# Substitutions in a minibinder against a sigma factor

Target, a sigma factor: MSNIESLEKFLKDYSCIDCKIRNLELEIEEFESTLITGVDTSREAISKTYKISSTVEDSTIRKEKLEKELNHLRFMKKKMDNVQSCLNEKEKTLLNIFMGISCNSGAAIKYNVTEQTICTWKRKLLIKISNLVYFKESLKIS

Starting binder: PSAMEILRMMMRAADRLSPDQSRRVKAIIRRAMRDGLHSSQELTDFMIEIVDVLGGGGKEVFDLLMEFNLLLNQ

The predicted pose of the binder on its target:
Amino acid sequence: MSNIESLEKFLKDYSCIDCKIRNLELEIEEFESTLITGVDTSREAISKTYKISSTVEDSTIRKEKLEKELNHLRFMKKKMDNVQSCLNEKEKTLLNIFMGISCNSGAAIKYNVTEQTICTWKRKLLIKISNLVYFKESLKIS
Amino acid sequence: PSAMEILRMMMRAADRLSPDQSRRVKAIIRRAMRDGLHSSQELTDFMIEIVDVLGGGGKEVFDLLMEFNLLLNQ
Repeated sequence: MSNIESLEKFLKDYSCIDCKIRNLELEIEEFESTLITGVDTSREAISKTYKISSTVEDSTIRKEKLEKELNHLRFMKKKMDNVQSCLNEKEKTLLNIFMGISCNSGAAIKYNVTEQTICTWKRKLLIKISNLVYFKESLKIS
Repeated sequence: PSAMEILRMMMRAADRLSPDQSRRVKAIIRRAMRDGLHSSQELTDFMIEIVDVLGGGGKEVFDLLMEFNLLLNQ
């Protein structure tokens, strides 16, 4: 996958990141509620201890997977929130285009420029975002 | 590919630009090859100079420029 395609996917994922985090939080809450209700299996627990123990282990592994995914999404959100804090108003408008919220023609009208100029500005923004997302301070050409 | 190989690929891709754009892009690349890029700011300045020549065109050159950026930022 090219660097541009990876960056564009990253930016599109950001447009939905809050929703994805919220849905995953709800999924974990629902799972925890089910586990708490499952702990109320004491009525027949002794005769099914082995089966209940295996089910609890599977549930714990499932929950850990969900929590790891949630932590990953929160990390991605923090990276993009940091990017946004470094952008001016024009750059935030251009970011909306990459996120699929707006389009080149709308931005061209807003800033009274050609769409060709918008494309140039978008390319400069991609460079800035790439450098904020991928940190490397020491560079040499051999 | 190495950073130098990508710069050479950009030189070849620049042949598909207008004569004026090709000359200007190649001059920028040759300067980077001669002087080196020693910081993130120098890399950024180099990339911005190229984009100013390309505008919204020269997609192949721009794609290679972004691959170059990724390689040096790894």

All structures and binding changes described here were predicted by computation, not measured.

## Phe62Leu/Leu72Gln

The Phe62Leu/Leu72Gln variant was predicted to grip the target far less tightly than the starting binder, which remained the template. In the binder's fourth helix, Phe62 had rested against target Ile4, Arg123 and Leu126, and Leu72 against target Leu139. The variant could not be placed reliably, perhaps because it shrank one hydrophobic side chain and made another polar.

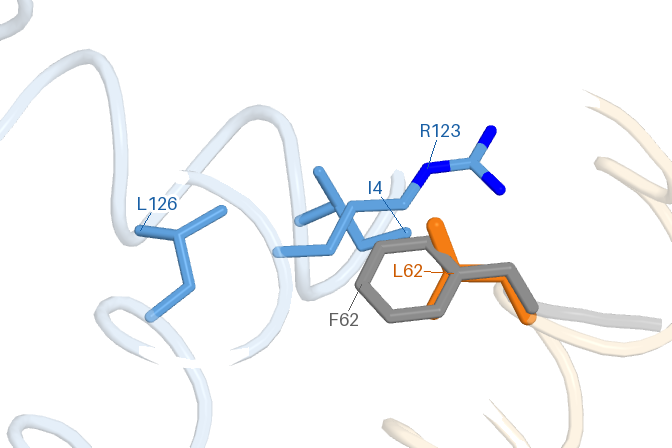
Phe62Leu, with the old side chain in gray, the new in orange, and target Ile4, Arg123 and Leu126 in blue. Dashes in these pictures mark polar contacts in a single prediction; a bond that most other predictions lack is treated as absent in the text.

## Ala32Met/Phe62Ile/Leu70Ala

Ala32Met/Phe62Ile/Leu70Ala severely compromised predicted affinity and gave no dependable binding mode. Binder Ala32 had made no stable target contact, so the likelier causes were losing the Phe62 ring and trimming Leu70, which had lain against target Asn3.

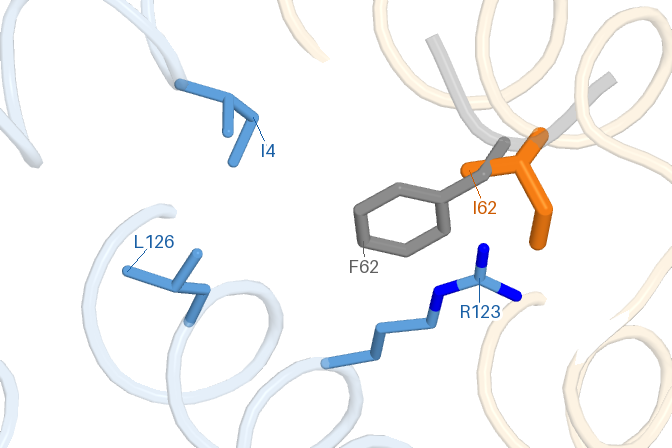
Phe62Ile beside target Ile4, Arg123 and Leu126.

## His38Asn/Leu43Met/Asn69Tyr

The His38Asn/Leu43Met/Asn69Tyr variant was modelled as a better binder and became the template. Binder Asn69 had hydrogen-bonded to target Ser130 and Asn131. Tyrosine packed against Ser130, kept a bond to Asn131 and added another to its backbone.

Binder residue 38 still only grazed target Leu139, Met43 lost the leucine's contact with that residue, and binder Gly55 lost its backbone bond to target Arg123. The tyrosine's longer reach was therefore a plausible source of the gain, though it was not tested alone.

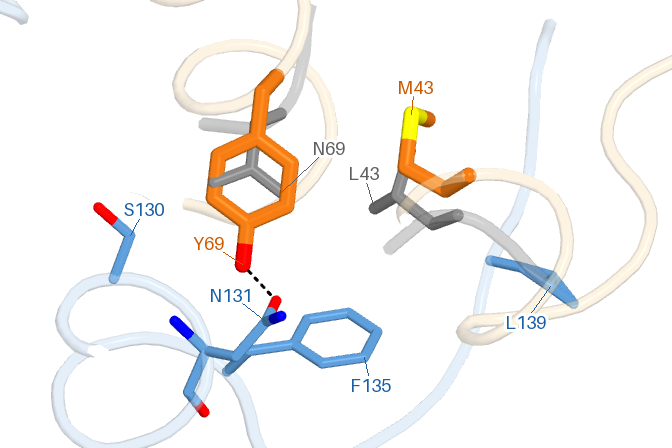
Asn69Tyr and Leu43Met with target Ser130, Asn131, Phe135 and Leu139.

## Phe62Tyr/Glu67Asp

For Phe62Tyr/Glu67Asp, computed binding decreased relative to the new template. Binder Glu67 had hydrogen-bonded to target Asn3 and to the backbone of Asn3 and Ile4. Aspartate, one carbon shorter, merely brushed Ile4. Binder Tyr62 stayed against target Arg123 but lost Leu126, so either substitution could have contributed.

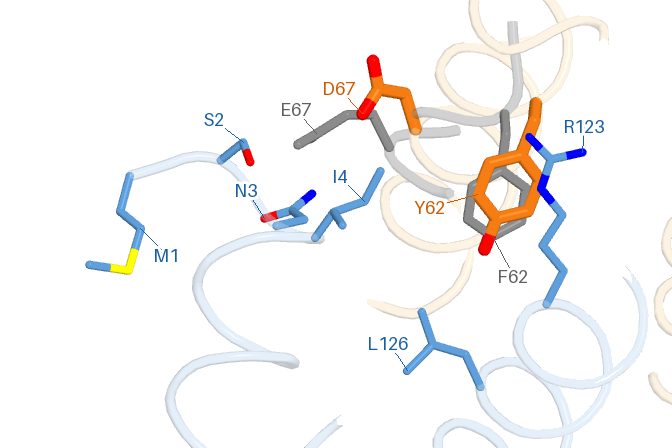
Glu67Asp and Phe62Tyr with target Asn3, Ile4, Arg123 and Leu126.

## Asp63Phe/Leu70Ala/Leu72Glu

The Asp63Phe/Leu70Ala/Leu72Glu form was expected to hold the target much less tightly than the template. Binder Phe63 gained packing against target Ile4, and Glu72 against target Leu139, but Ala70 lost the leucine's contact with target Tyr134. That loss, or the cost of setting a charge beside a hydrophobic residue, may have outweighed the gains.

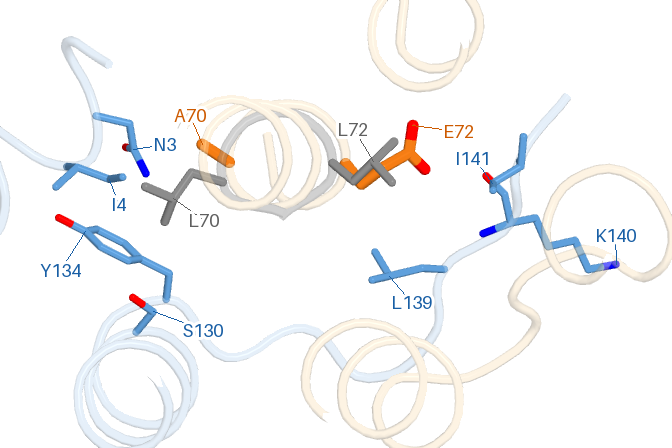
Leu70Ala and Leu72Glu with target Asn3, Tyr134, Leu139 and Ile141.

## Tyr69Gln/Leu70Met/Leu71Tyr

Tyr69Gln/Leu70Met/Leu71Tyr sharply reduced modelled affinity. Binder Gln69 hydrogen-bonded to target Ser130, Asn131 and the Ile127 backbone, but lacked the ring's packing. Binder Met70 kept the leucine's partners, and Tyr71 found no lasting contact. Elsewhere, binder Gly55 gained backbone bonds while Glu67 lost its bond to the target's Asn3 backbone. The new polar contacts apparently could not replace what was lost.

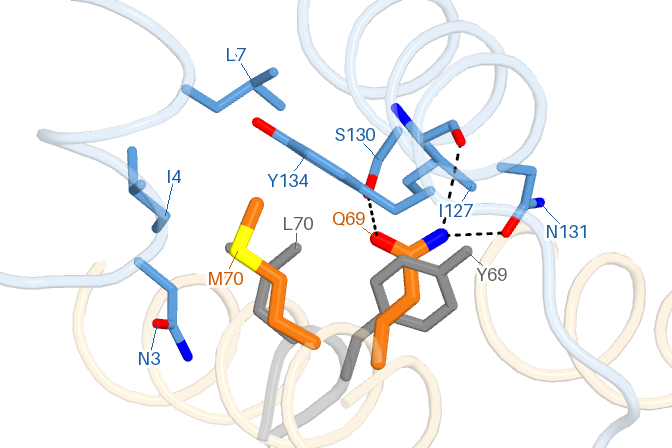
Tyr69Gln and Leu70Met with target Asn3, Ile127, Ser130, Asn131 and Tyr134.

## Gly56Gln/Gln74Leu

The Gly56Gln/Gln74Leu variant was predicted to be a far worse binder than the template, and its placement was uncertain. The binder's Gly56 backbone had hydrogen-bonded to target Thr120, and its Gln74 to target Asn3. Glycine permits loop conformations that glutamine may resist, and a leucine side chain cannot hydrogen-bond, so both contacts may have suffered.

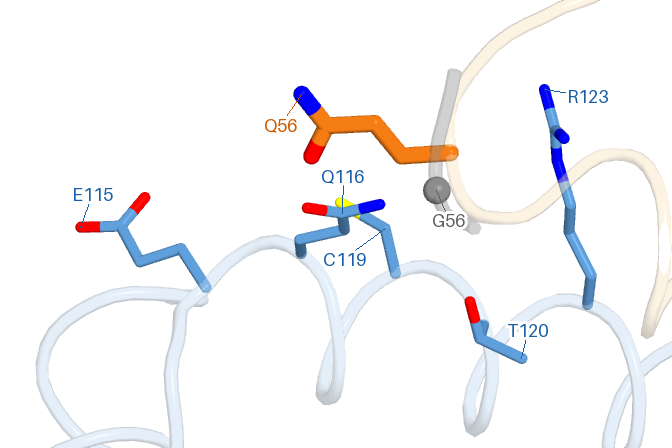
Gly56Gln near target Gln116, Cys119, Thr120 and Arg123.

## Phe62Arg/Leu70Tyr

Computed binding fell steeply with Phe62Arg/Leu70Tyr, and no trustworthy complex emerged. Arginine put a positive charge where binder Phe62 had met target Arg123 and Leu126, probably suiting neither. Tyrosine may also have crowded the leucine's site against target Asn3 and Tyr134.

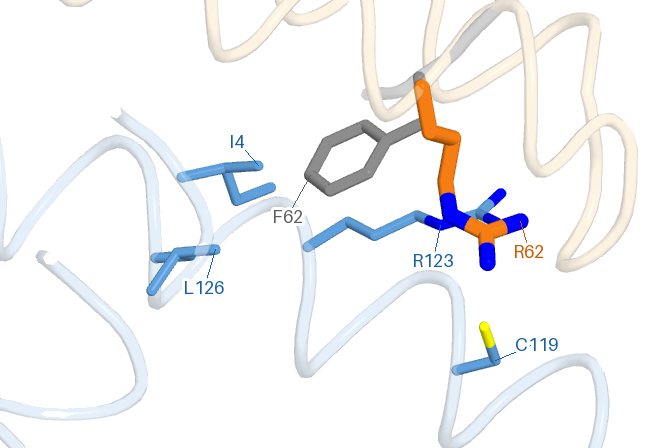
Phe62Arg laid onto the template's pose, with target Ile4, Cys119, Arg123 and Leu126.

## Lys59Ile/Leu70Ala/Leu71Ala

The Lys59Ile/Leu70Ala/Leu71Ala form had a looser predicted grip than the template. Binder positions 59 and 71 had been marginal to the interface, whereas Ala70 again gave up target Tyr134. Binder Phe62 also lost target Leu126, and Glu67 its bond to the target's Asn3 backbone, suggesting a less well-seated fourth helix.

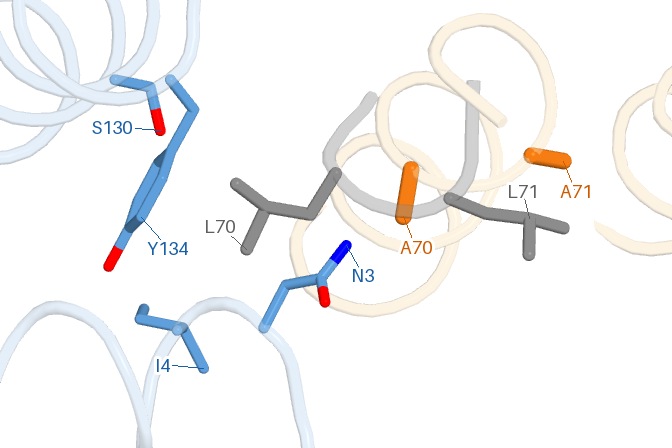
Leu70Ala and Leu71Ala with target Asn3, Ile4, Ser130 and Tyr134.

## Arg30Glu/Glu67Asp

Arg30Glu/Glu67Asp lowered predicted affinity. Binder residue 30 had no persistent target contact in either form, while Asp67 again lost the hydrogen bonds to target Asn3 and Ile4. Since aspartate keeps the charge, glutamate's length seemed to matter, although an indirect effect of the charge reversal at position 30 remained possible.

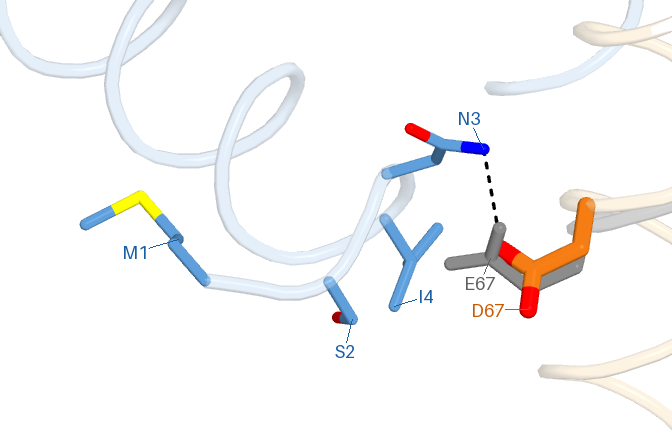
Glu67Asp beside target Met1, Ser2, Asn3 and Ile4.

## Phe62Trp/Asp63Met

The Phe62Trp/Asp63Met variant was modelled as a worse binder than the template. Binder Trp62 kept target Arg123 and Leu126 and also reached Ile127, while Met63 lost only a glancing contact with target Ile4. Binder Gly55 and Leu70 gained contacts too, so the contacts did not explain the decline.

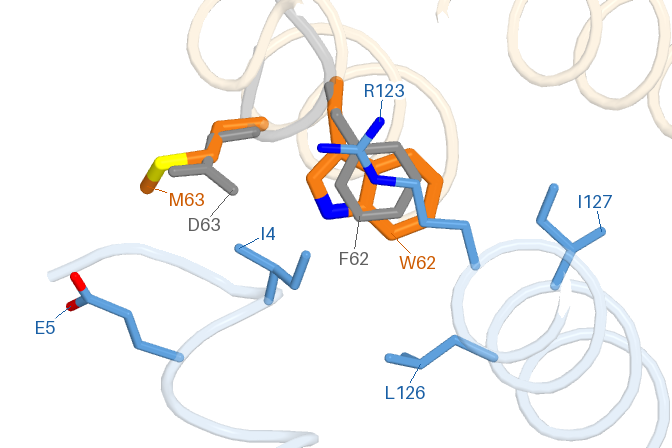
Phe62Trp and Asp63Met with target Ile4, Arg123, Leu126 and Ile127.

## Asp63Pro/Glu67Gly/Tyr69Leu

Asp63Pro/Glu67Gly/Tyr69Leu brought a large decrease in computed binding and left the binder's position unresolved. It removed the side chains that had hydrogen-bonded to target Asn3, Ile4 and Asn131. Proline and glycine may also have destabilized the binder's fourth helix.

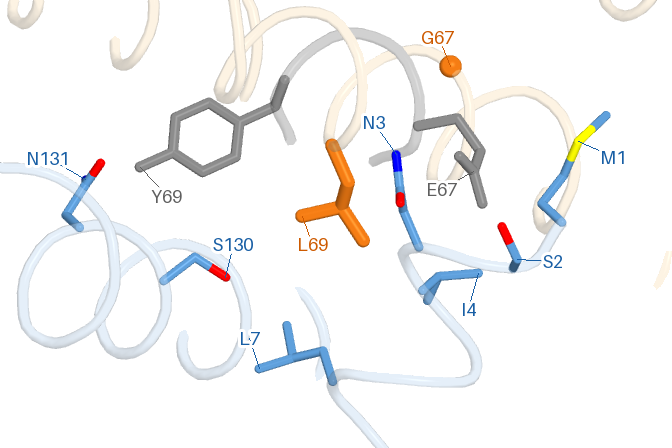
Tyr69Leu and Glu67Gly laid onto the template's pose, with target Asn3, Ile4, Ser130 and Asn131.

## Lys59Gln/Glu67Phe

The Lys59Gln/Glu67Phe form was expected to bind far less tightly, and it lacked a reliable docked structure. Binder Lys59 had only skimmed target Arg123. The likelier cause was Phe67, whose nonpolar ring cannot accept glutamate's hydrogen bonds from target Asn3 and Ile4.

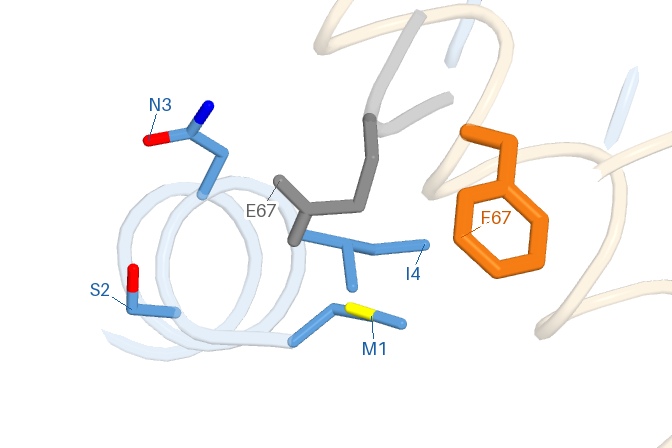
Glu67Phe laid onto the template's pose, with target Met1, Ser2, Asn3 and Ile4.

## Leu54His/Leu71Tyr

Leu54His/Leu71Tyr greatly weakened predicted affinity. Both positions touched the target only lightly before and after, but other contacts shifted. Binder Thr44 and Tyr69 each lost a bond to target Asn131, and Val51 left target Arg123, while binder Met4, Ser40 and Ile48 gained contacts. The third helix may have settled differently, but the size of the drop had no clear explanation.

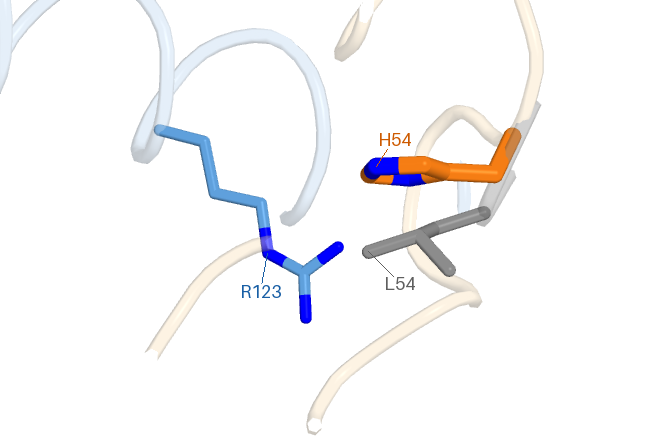
Leu54His beside target Arg123.

## Leu37Phe/Ser40Arg

The Leu37Phe/Ser40Arg variant was computed to be a poorer binder than the template. Binder Phe37 kept the contact with target Ile141. Unlike serine, Arg40 engaged the target, packing against its Asn131 and Phe135 and hydrogen-bonding to Asn131 and the Lys136 backbone. These added contacts left the result unexplained.

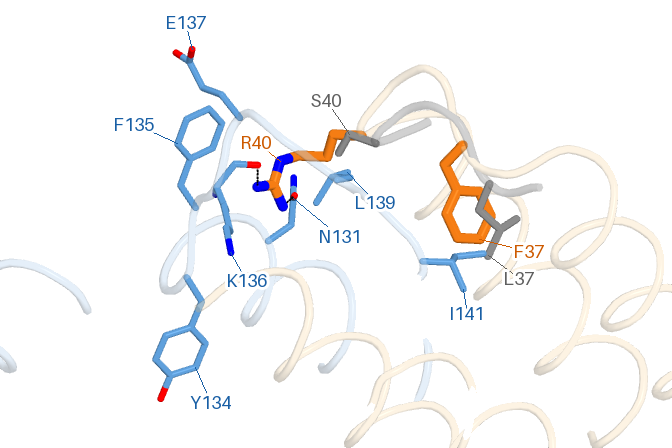
Ser40Arg and Leu37Phe with target Asn131, Phe135, Lys136 and Ile141.

## Leu7Phe/Asn73Leu

Predicted binding increased with Leu7Phe/Asn73Leu, which became the template. Binder Asn73 had just grazed target Tyr134, whereas leucine nestled against Ser130, Tyr134 and Lys136. Binder Asp63 and Glu67 gained packing against target Ile4, and Met66 against target Ile127, although binder Thr44 and Tyr69 each lost a bond to target Asn131.

Added nonpolar packing at position 73 was the simplest explanation. Binder residue 7 made no stable target contact in either form, but could have acted through the fold.

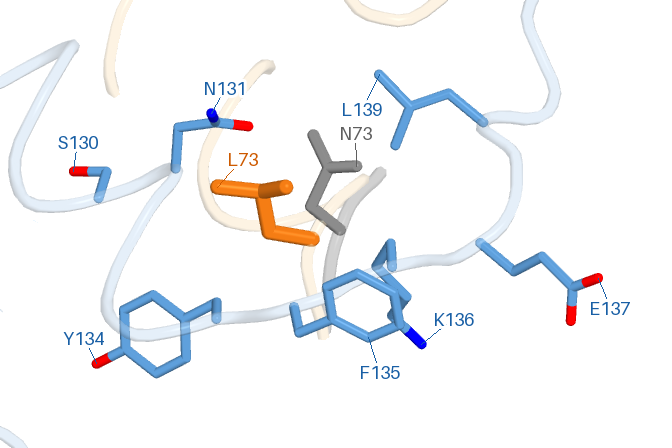
Asn73Leu with target Ser130, Tyr134 and Lys136.

## Leu7Phe/His38Asn/Leu43Met/Asn69Tyr/Asn73Leu

The best design carried these five substitutions and was predicted to bind far better than the starting binder, with a confidently modelled interface.

Final sequence: PSAMEIFRMMMRAADRLSPDQSRRVKAIIRRAMRDGLNSSQEMTDFMIEIVDVLGGGGKEVFDLLMEFYLLLLQ

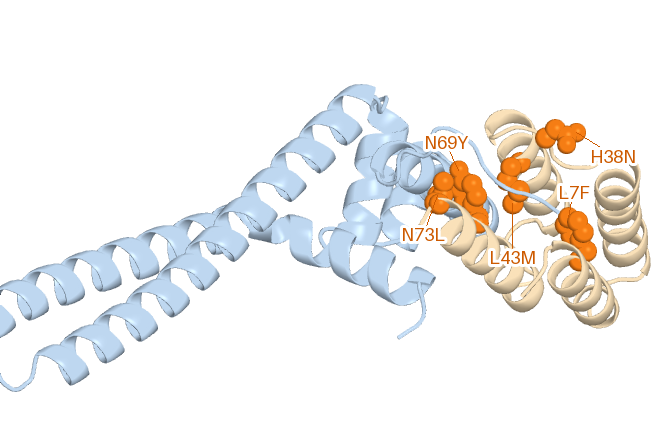
The final complex, with the target pale blue, the binder pale orange and the substituted side chains as orange spheres.

## What the predictions favored

The binder's fourth helix carried much of the interface. The predictions favored phenylalanine at 62 against target Arg123 and Leu126, and glutamate at 67, long enough to bond with target Asn3 and Ile4. They also favored tyrosine at 69, combining packing and hydrogen bonding at target Ser130 and Asn131, and leucines at 70 and 73 against target Tyr134. Substitutions always came in groups, so each preference is an inference.

Several supporting contacts were never varied: binder Met47 and Met66 against target Ile127, Ile48 and Val51 against target Lys124, the Asp52 salt bridge to that lysine, and Phe68 against target Ile141.

The predictions argued against replacing binder Phe62 or Glu67, cutting Leu70 to alanine, or putting helix breakers in the fourth helix, and more tentatively against replacing Gly56. Extra contacts from larger side chains did not by themselves ensure better predicted binding.